Target, a lipocalin-like domain-containing protein from Roseiarcaceae bacterium H3SJ34-1: MGQDSSLRARFYGTWKLIGVDRMDPASGDKLGAGAVQTGFICYTDESRVMVLICRQEPDGSEPVFTSYAGSWHIEGDAVIHTVEMATRKPWVGTRQVRHFTFEGNRLILTPPTSHDFNHNKITQRSLTWEKVSQAR

Starting minibinder: SDDEDLKDIGLTLSEFEELLNPPDDDPMTRLKVKSAKYLPDGKIEYTGVKERRENGKWVPVGPAQRRVVAIEQIMQQ

A model of the two together, with the target as the first chain:
Amino acid sequence: MGQDSSLRARFYGTWKLIGVDRMDPASGDKLGAGAVQTGFICYTDESRVMVLICRQEPDGSEPVFTSYAGSWHIEGDAVIHTVEMATRKPWVGTRQVRHFTFEGNRLILTPPTSHDFNHNKITQRSLTWEKVSQAR
Amino acid sequence: SDDEDLKDIGLTLSEFEELLNPPDDDPMTRLKVKSAKYLPDGKIEYTGVKERRENGKWVPVGPAQRRVVAIEQIMQQ
């Protein structure tokens, strides 16, 4: 009931994506912007997570939506999303690891570093989410 | 072989290509995968060509390159 219950409850509710930072962790350089994105992530007390992200296309065509849903739990300093359904088939069955930091009304989720094939280097992404509502 | 190796981890070439092109990347560029092979140490060796969107078409912007990636690095989205 103690610390894990309190920490878990800090996730509950709906969060809106307000920023994506991409950087080279070796040099500290901020990398160029990727797609223009907005979206929502929702965590429930039934351990459900739902993610919907909308990407604007630079040529003004129809926006592209990506989504996944599944379960979530906390492991140390990371929240784990276990994906049960997704708009991209290879996401299904994966464990999406996100290191988290809470800052006021914001949640910063950081995936592990990965290879950025456009820049041919190791990069780090951080997604900043802002609380829209608070579940109880 | 390419087909046998990827089938062992339940991926088609197209699905592997999707993992290399996450949706938050630059929408005007992509990596086109020509072939891929699963390696015993949890890695995939692939040949890919970088392409750029020009005049409604994807055009190559360099030669095919052979790369090796760990599965763990591409499964986080």

All structures and binding outcomes here are computed, not measured.

What's the verdict on L11F+L20E+D24Q? In the starting binder, loop residue L11 touches target P90, and helix residue L20 touches target F117. Loop residue D24 forms salt bridges with target R22 and R125.

Result: Unfavourable, with far weaker predicted binding. The variant has no reliable pose to inspect. Removing a charge beside the arginines and adding one beside an aromatic ring may both hurt.

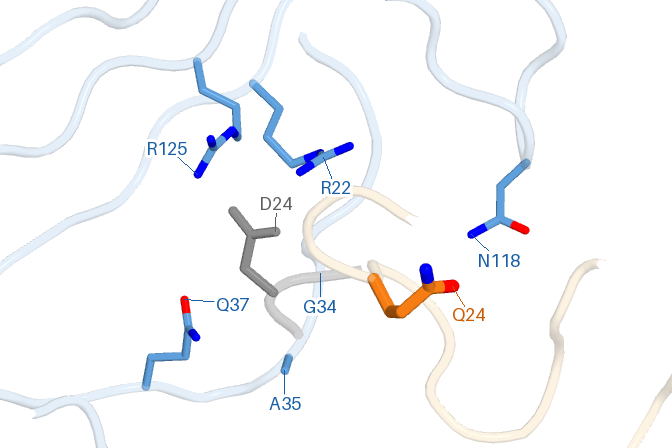
D24Q overlaid on the earlier pose near target R22 and R125, with the old side chain gray, the new one orange and target residues blue. Throughout, dashed lines are the polar contacts of just the one model drawn; a bond that most other predictions lack is treated as absent in the text.

Does P22S+Q76N push affinity up or down? Both swaps lie in binder loops: P22 grazes target R88, while Q76 touches target P112 and hydrogen-bonds to the target backbone at R95 and V97.

Result: Up, in the prediction, making this the running best. S22 lies lightly against several target arginines, and N76 keeps only the P112 contact. Binder L20 moves from target F117 to H115, joined by binder Y46 and V69. That cluster may explain the gain, though neither swap can be credited alone.

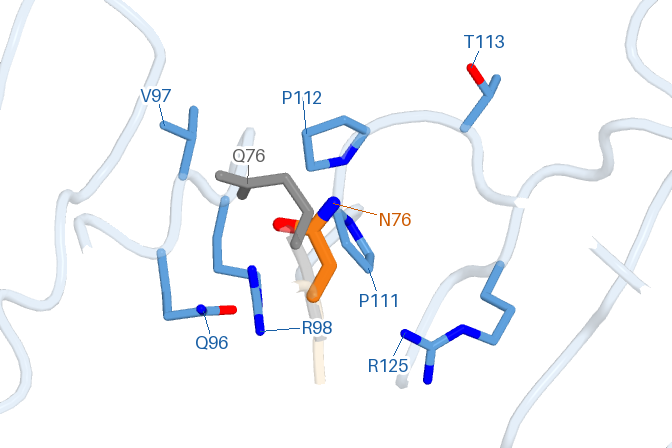
Q76N near target V97, R98 and P112.

Does V59K+Q65E give better affinity than the running best has? Both positions are on binder strands, without steady target contact.

Result: No, poorer predicted affinity. The new residues make no steady contact either. Elsewhere, binder D24 loses its salt bridge to target R22 and hydrogen bonds rearrange, but the contacts offer no direct explanation.

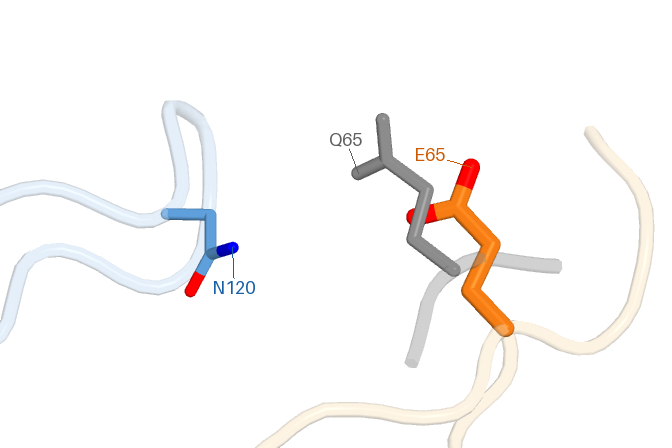
Q65E with target N120.

What is the impact of E18L+D24S+R30M on binding strength? Binder E18, in the helix, bonds through its backbone to target R88. D24 pairs with target R22 and R125, and strand residue R30 brushes target F117.

Result: Predicted binding strength decreases. L18 touches R88 without the hydrogen bond, M30 stays peripheral, and S24 loses the salt bridges. A small neutral serine probably serves this arginine-rich patch poorly.

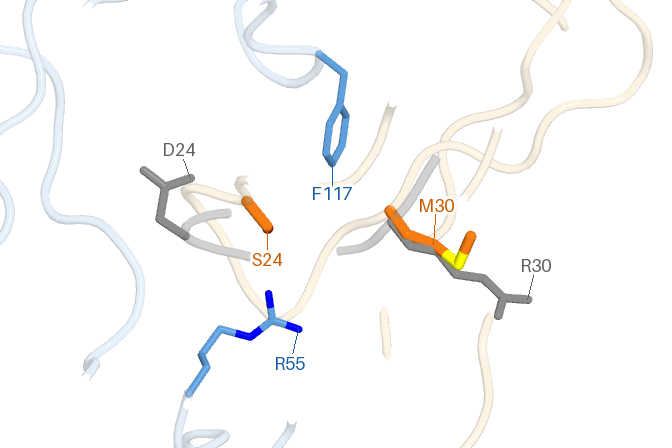
D24S+R30M near target R55 and F117, with the old binder overlaid on the new pose.

Is binding increased, decreased or unchanged by L19K+L20A+Q73E? The binder's helix leucines rest on target P90 and H115, respectively. Loop residue Q73 touches target I122 and shares a backbone hydrogen bond with H115.

Result: Greatly decreased, as modelled, with no dependable pose. Charging one leucine position and shortening the other plausibly strips the helix of its nonpolar grip, though Q73E may contribute.

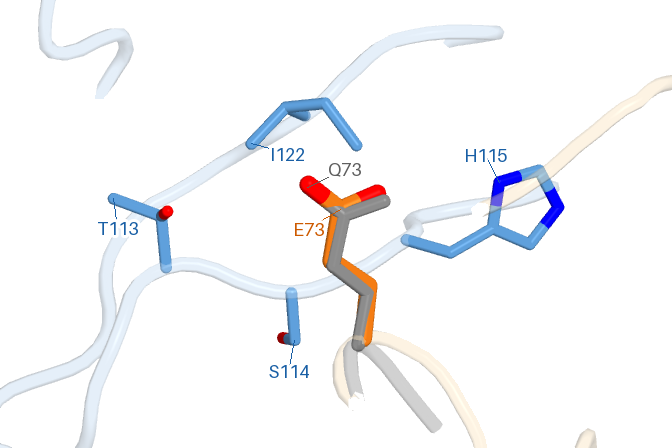
Q73E overlaid on the earlier pose near target S114, H115 and I122.

Which direction does binding move with P23I+R30N? Binder loop residue P23 nestles against target T66 and R88, its backbone bonded to target R55. R30 skims target F117.

Result: Sharply downward in the prediction, and no convincing pose emerges. Proline restricts the backbone, so it may hold a loop shape that branched isoleucine cannot.

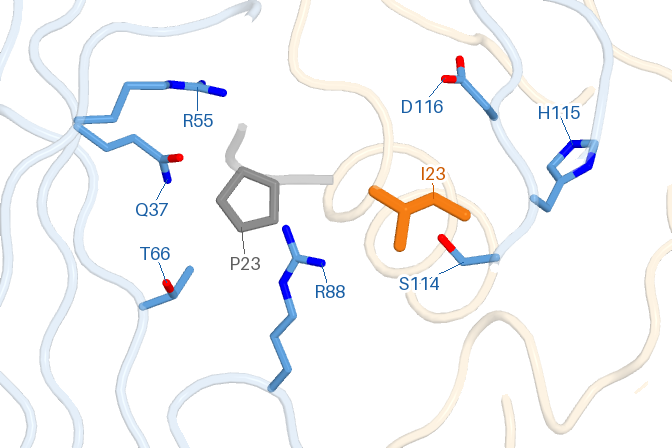
P23I overlaid on the earlier pose near target R55, T66 and R88.

What's the verdict on P23S+D25E? This replaces the same proline along with binder D25, which pairs with target R22, touches F117 and sits near the target's like-charged D116.

Result: Unfavourable, with weaker predicted binding. The pose shifts: S23 hydrogen-bonds to target S114, while E25 reaches target G32 and G34 and forms a salt bridge with K121. These new bonds apparently fail to make up for the original loop fit.

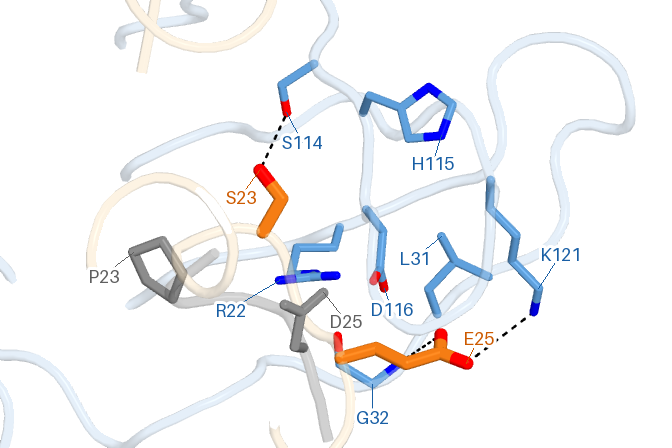
P23S+D25E near target R22, G32, S114 and K121, with the old binder overlaid on the new pose.

Does L11K+R30L push affinity up or down? Binder L11 leans on target P90, and R30 only just reaches target F117.

Result: Down, by prediction. K11 keeps the P90 contact and adds hydrogen bonds to the target backbone at P90 and V92, while L30 remains marginal. However, binder D24 loses its links to target R22 and A35, which may outweigh the additions.

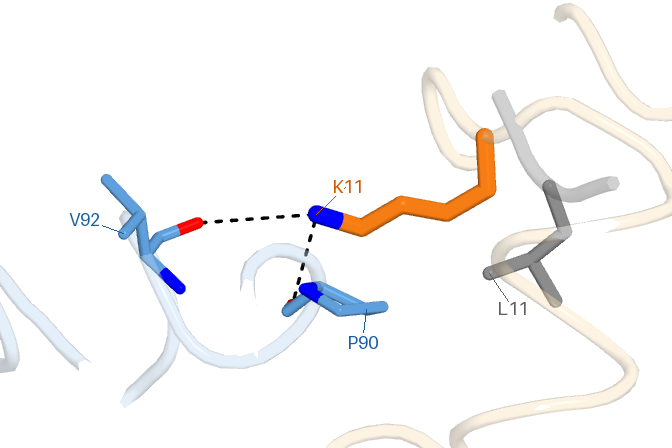
L11K beside target P90 and V92.

Does D24Q+R30Q give better affinity than the running best has? Besides its salt bridges, binder D24 shares a backbone hydrogen bond with target A35. R30 lies at the fringe of target F117.

Result: No, far poorer predicted affinity. Q24 abandons those partners for target F117 and N118, while Q30 stays at the fringe. Neutral, polar glutamine seems unable to anchor the loop where aspartate does.

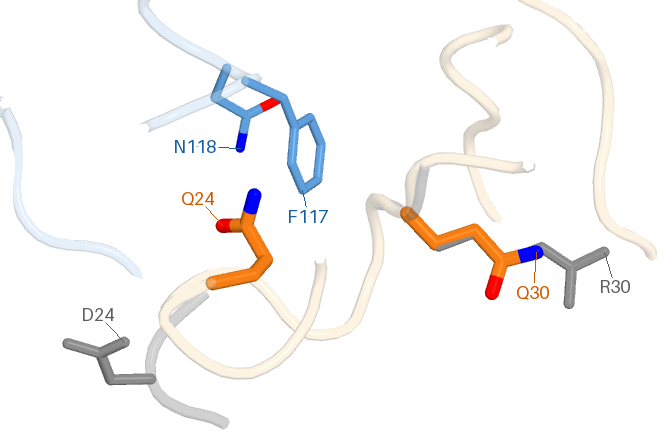
D24Q+R30Q near target F117 and N118, with the old binder overlaid on the new pose.

What is the impact of D24S+N76Q on binding strength? Binder D24 engages target R22 and R125, and N76, which touches target P112, returns to its starting identity.

Result: Computed binding strength decreases. Q76 regains its bonds to the target backbone and adds one to target R98, but S24 turns to target F117 and N118. Losing the salt bridges is again a likely cost, this time with binder R30 intact.

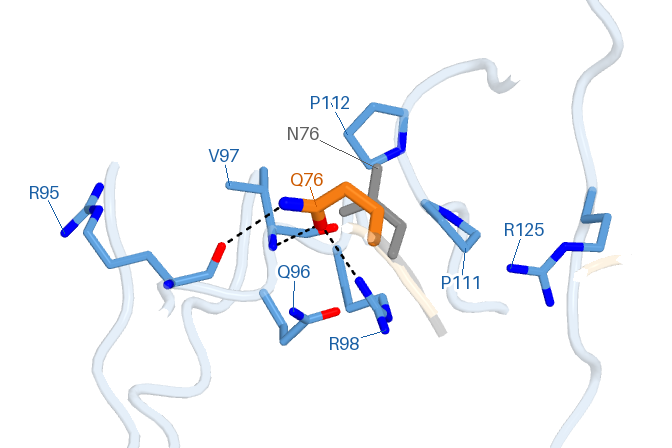
N76Q near target R95, V97, R98 and P112.

Is binding increased, decreased or unchanged by T29L+Y46Q+V69N? All sit on binder strands. T29 hydrogen-bonds to target N118, Y46 hydrogen-bonds to target H115, and V69 lies against that histidine.

Result: Predicted binding is greatly decreased, and the pose is uncertain. Leucine cannot supply threonine's side-chain hydrogen bond, and the other swaps probably dismantle the cradle around H115.

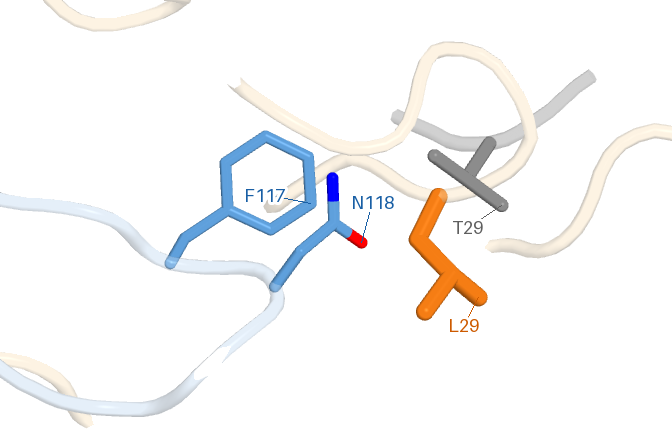
T29L overlaid on the earlier pose near target F117 and N118.

Which direction does binding move with E15Q+L20W? In the binder helix, E15 touches target P90 and L20 touches target H115.

Result: Steeply downward, as computed, without a trustworthy pose. Tryptophan may be too bulky beside H115, although the lost charge at position 15 could also matter.

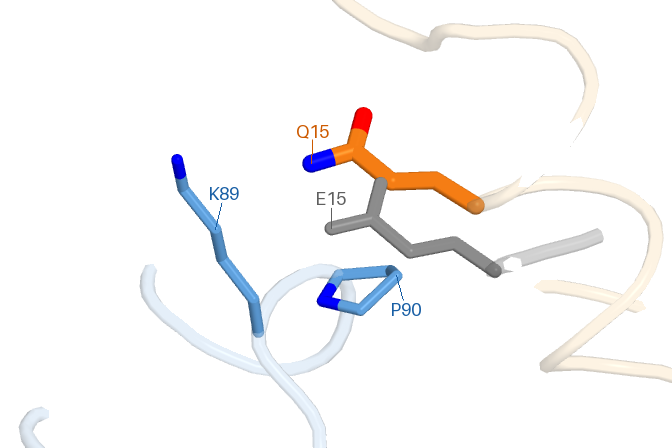
E15Q near target K89 and P90.

What's the verdict on E18D+D26P+Q77N? Binder E18 contacts target R88, and loop residue D26 grazes target G34, A35 and N118. Terminal Q77 rests on target W91 and bonds through its backbone to Q96 and R98.

Result: Favourable: predicted binding improves, and this becomes the running best. D18 and N77 keep backbone bonds to R88 and R98, respectively. P26 settles against N118 and gains a backbone bond to target R55, while binder M28 engages target E57. Proline may stiffen the loop usefully, but its effect is not isolated.

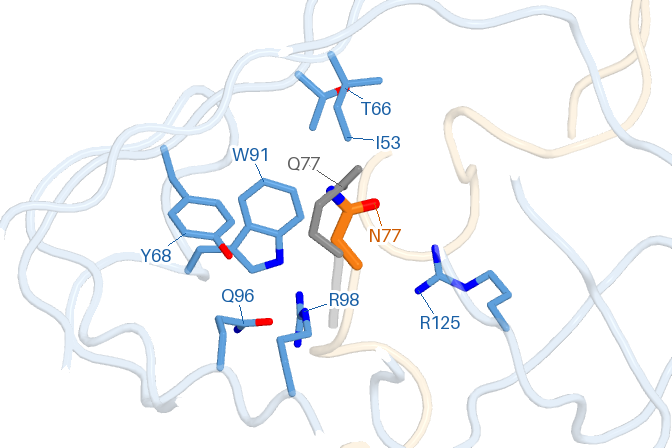
Q77N near target W91, Q96 and R98.

Does D24M+L31F push affinity up or down? Binder D24 now touches target V20 and pairs with R22, while binder strand residue L31 meets target F117.

Result: Neither direction, the prediction suggests, so the running best stays. F31 keeps the F117 contact. M24 lies against target V20, I53, R125 and L127, with a backbone bond to R22. Its nonpolar packing may compensate for the salt bridge in a way serine and glutamine do not.

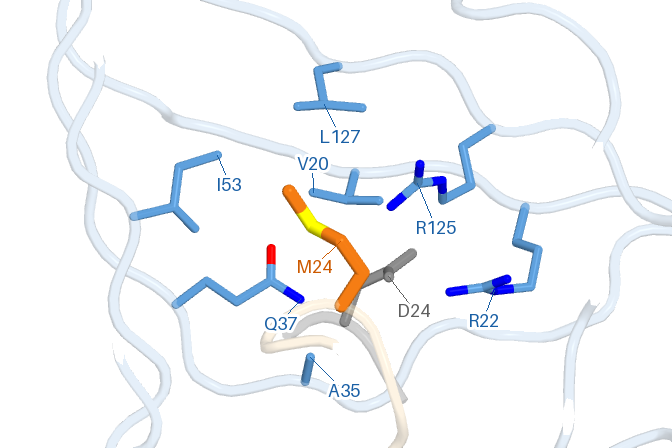
D24M among target V20, R22, I53, R125 and L127.

Does I71K+Q73H give better affinity than the running best has? In the binder's closing loop, I71 has no steady partner, while Q73 touches target S114 and I122 and bonds backbone to backbone with H115.

Result: Yes, better predicted affinity, and both swaps join the running best. H73 keeps the same partners, and K71 finds no steady one. Binder D24 gains packing against target R125, but other contacts lapse, leaving the improvement largely unexplained.

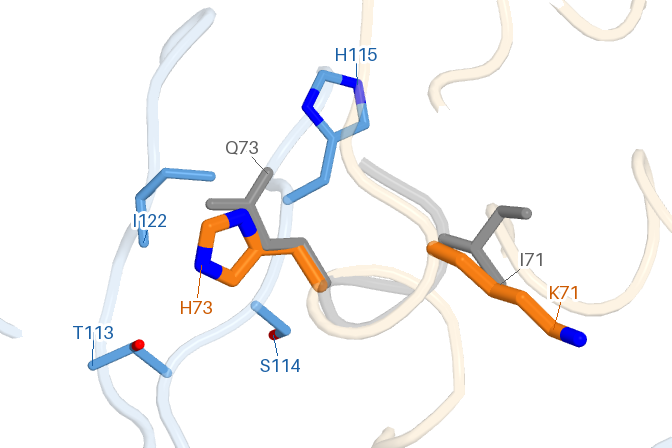
I71K+Q73H with target S114, H115 and I122.

What is the impact of L20M+E54V on binding strength? Binder L20 sits against target H115, and strand residue E54 has no lasting target contact.

Result: Predicted binding strength decreases greatly. M20 spans target H115 and F117, and V54 brushes target D59. The pose shifts, breaking backbone bonds from binder N21 and S22 to target R88 and R55. The longer methionine may reseat the helix, though E54V could share the blame.

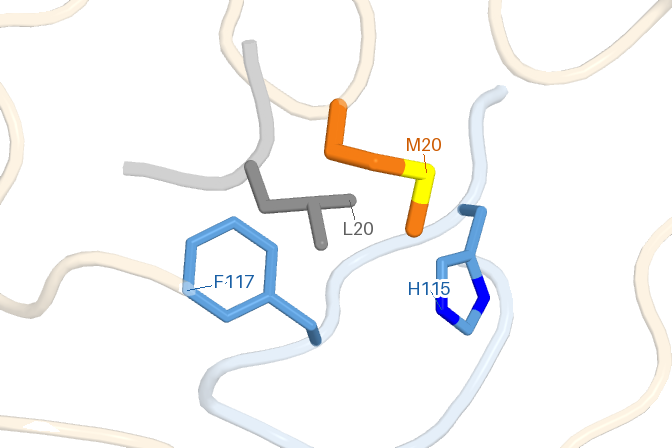
L20M beside target H115 and F117.

The best design overall carries E18D+P22S+D26P+I71K+Q73H+Q76N+Q77N and is predicted to bind far better than the start.

Its sequence: SDDEDLKDIGLTLSEFEDLLNSPDDPPMTRLKVKSAKYLPDGKIEYTGVKERRENGKWVPVGPAQRRVVAKEHIMNN

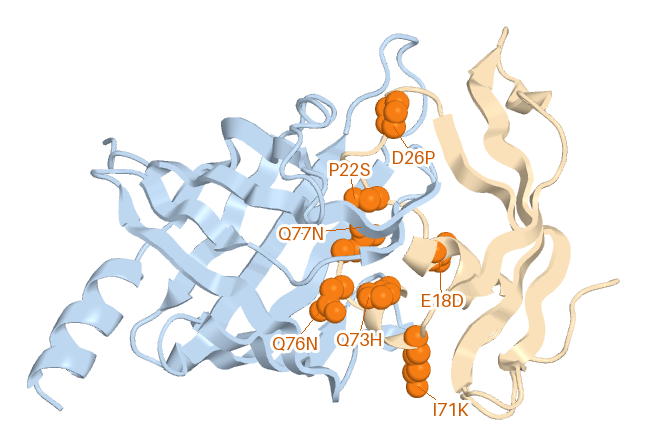
The final complex, with the target pale blue, the binder pale orange and side chains that differ from the start as orange spheres.

The predictions favour a binder whose loop at positions 21–28 fits among target R22, R55, R88 and R125. That means proline at 23 and aspartates at 24 and 25, with S22 and P26 offering backbone hydrogen bonds. Methionine appears tolerated at 24, whereas every variant with serine or glutamine there fares worse.

Around that loop, they favour leucines at binder 11 and 19 against target P90, and a nonpolar residue at 31 against target F117. Target H115 is best served by binder L20 and V69 for packing, Y46 for a hydrogen bond, and the backbone of H73.

They argue against replacing binder P23, making the nonpolar contacts polar, or exchanging L20 for a charged, smaller, longer or bulkier residue. Because every variant combines swaps, these preferences for single positions remain inferences.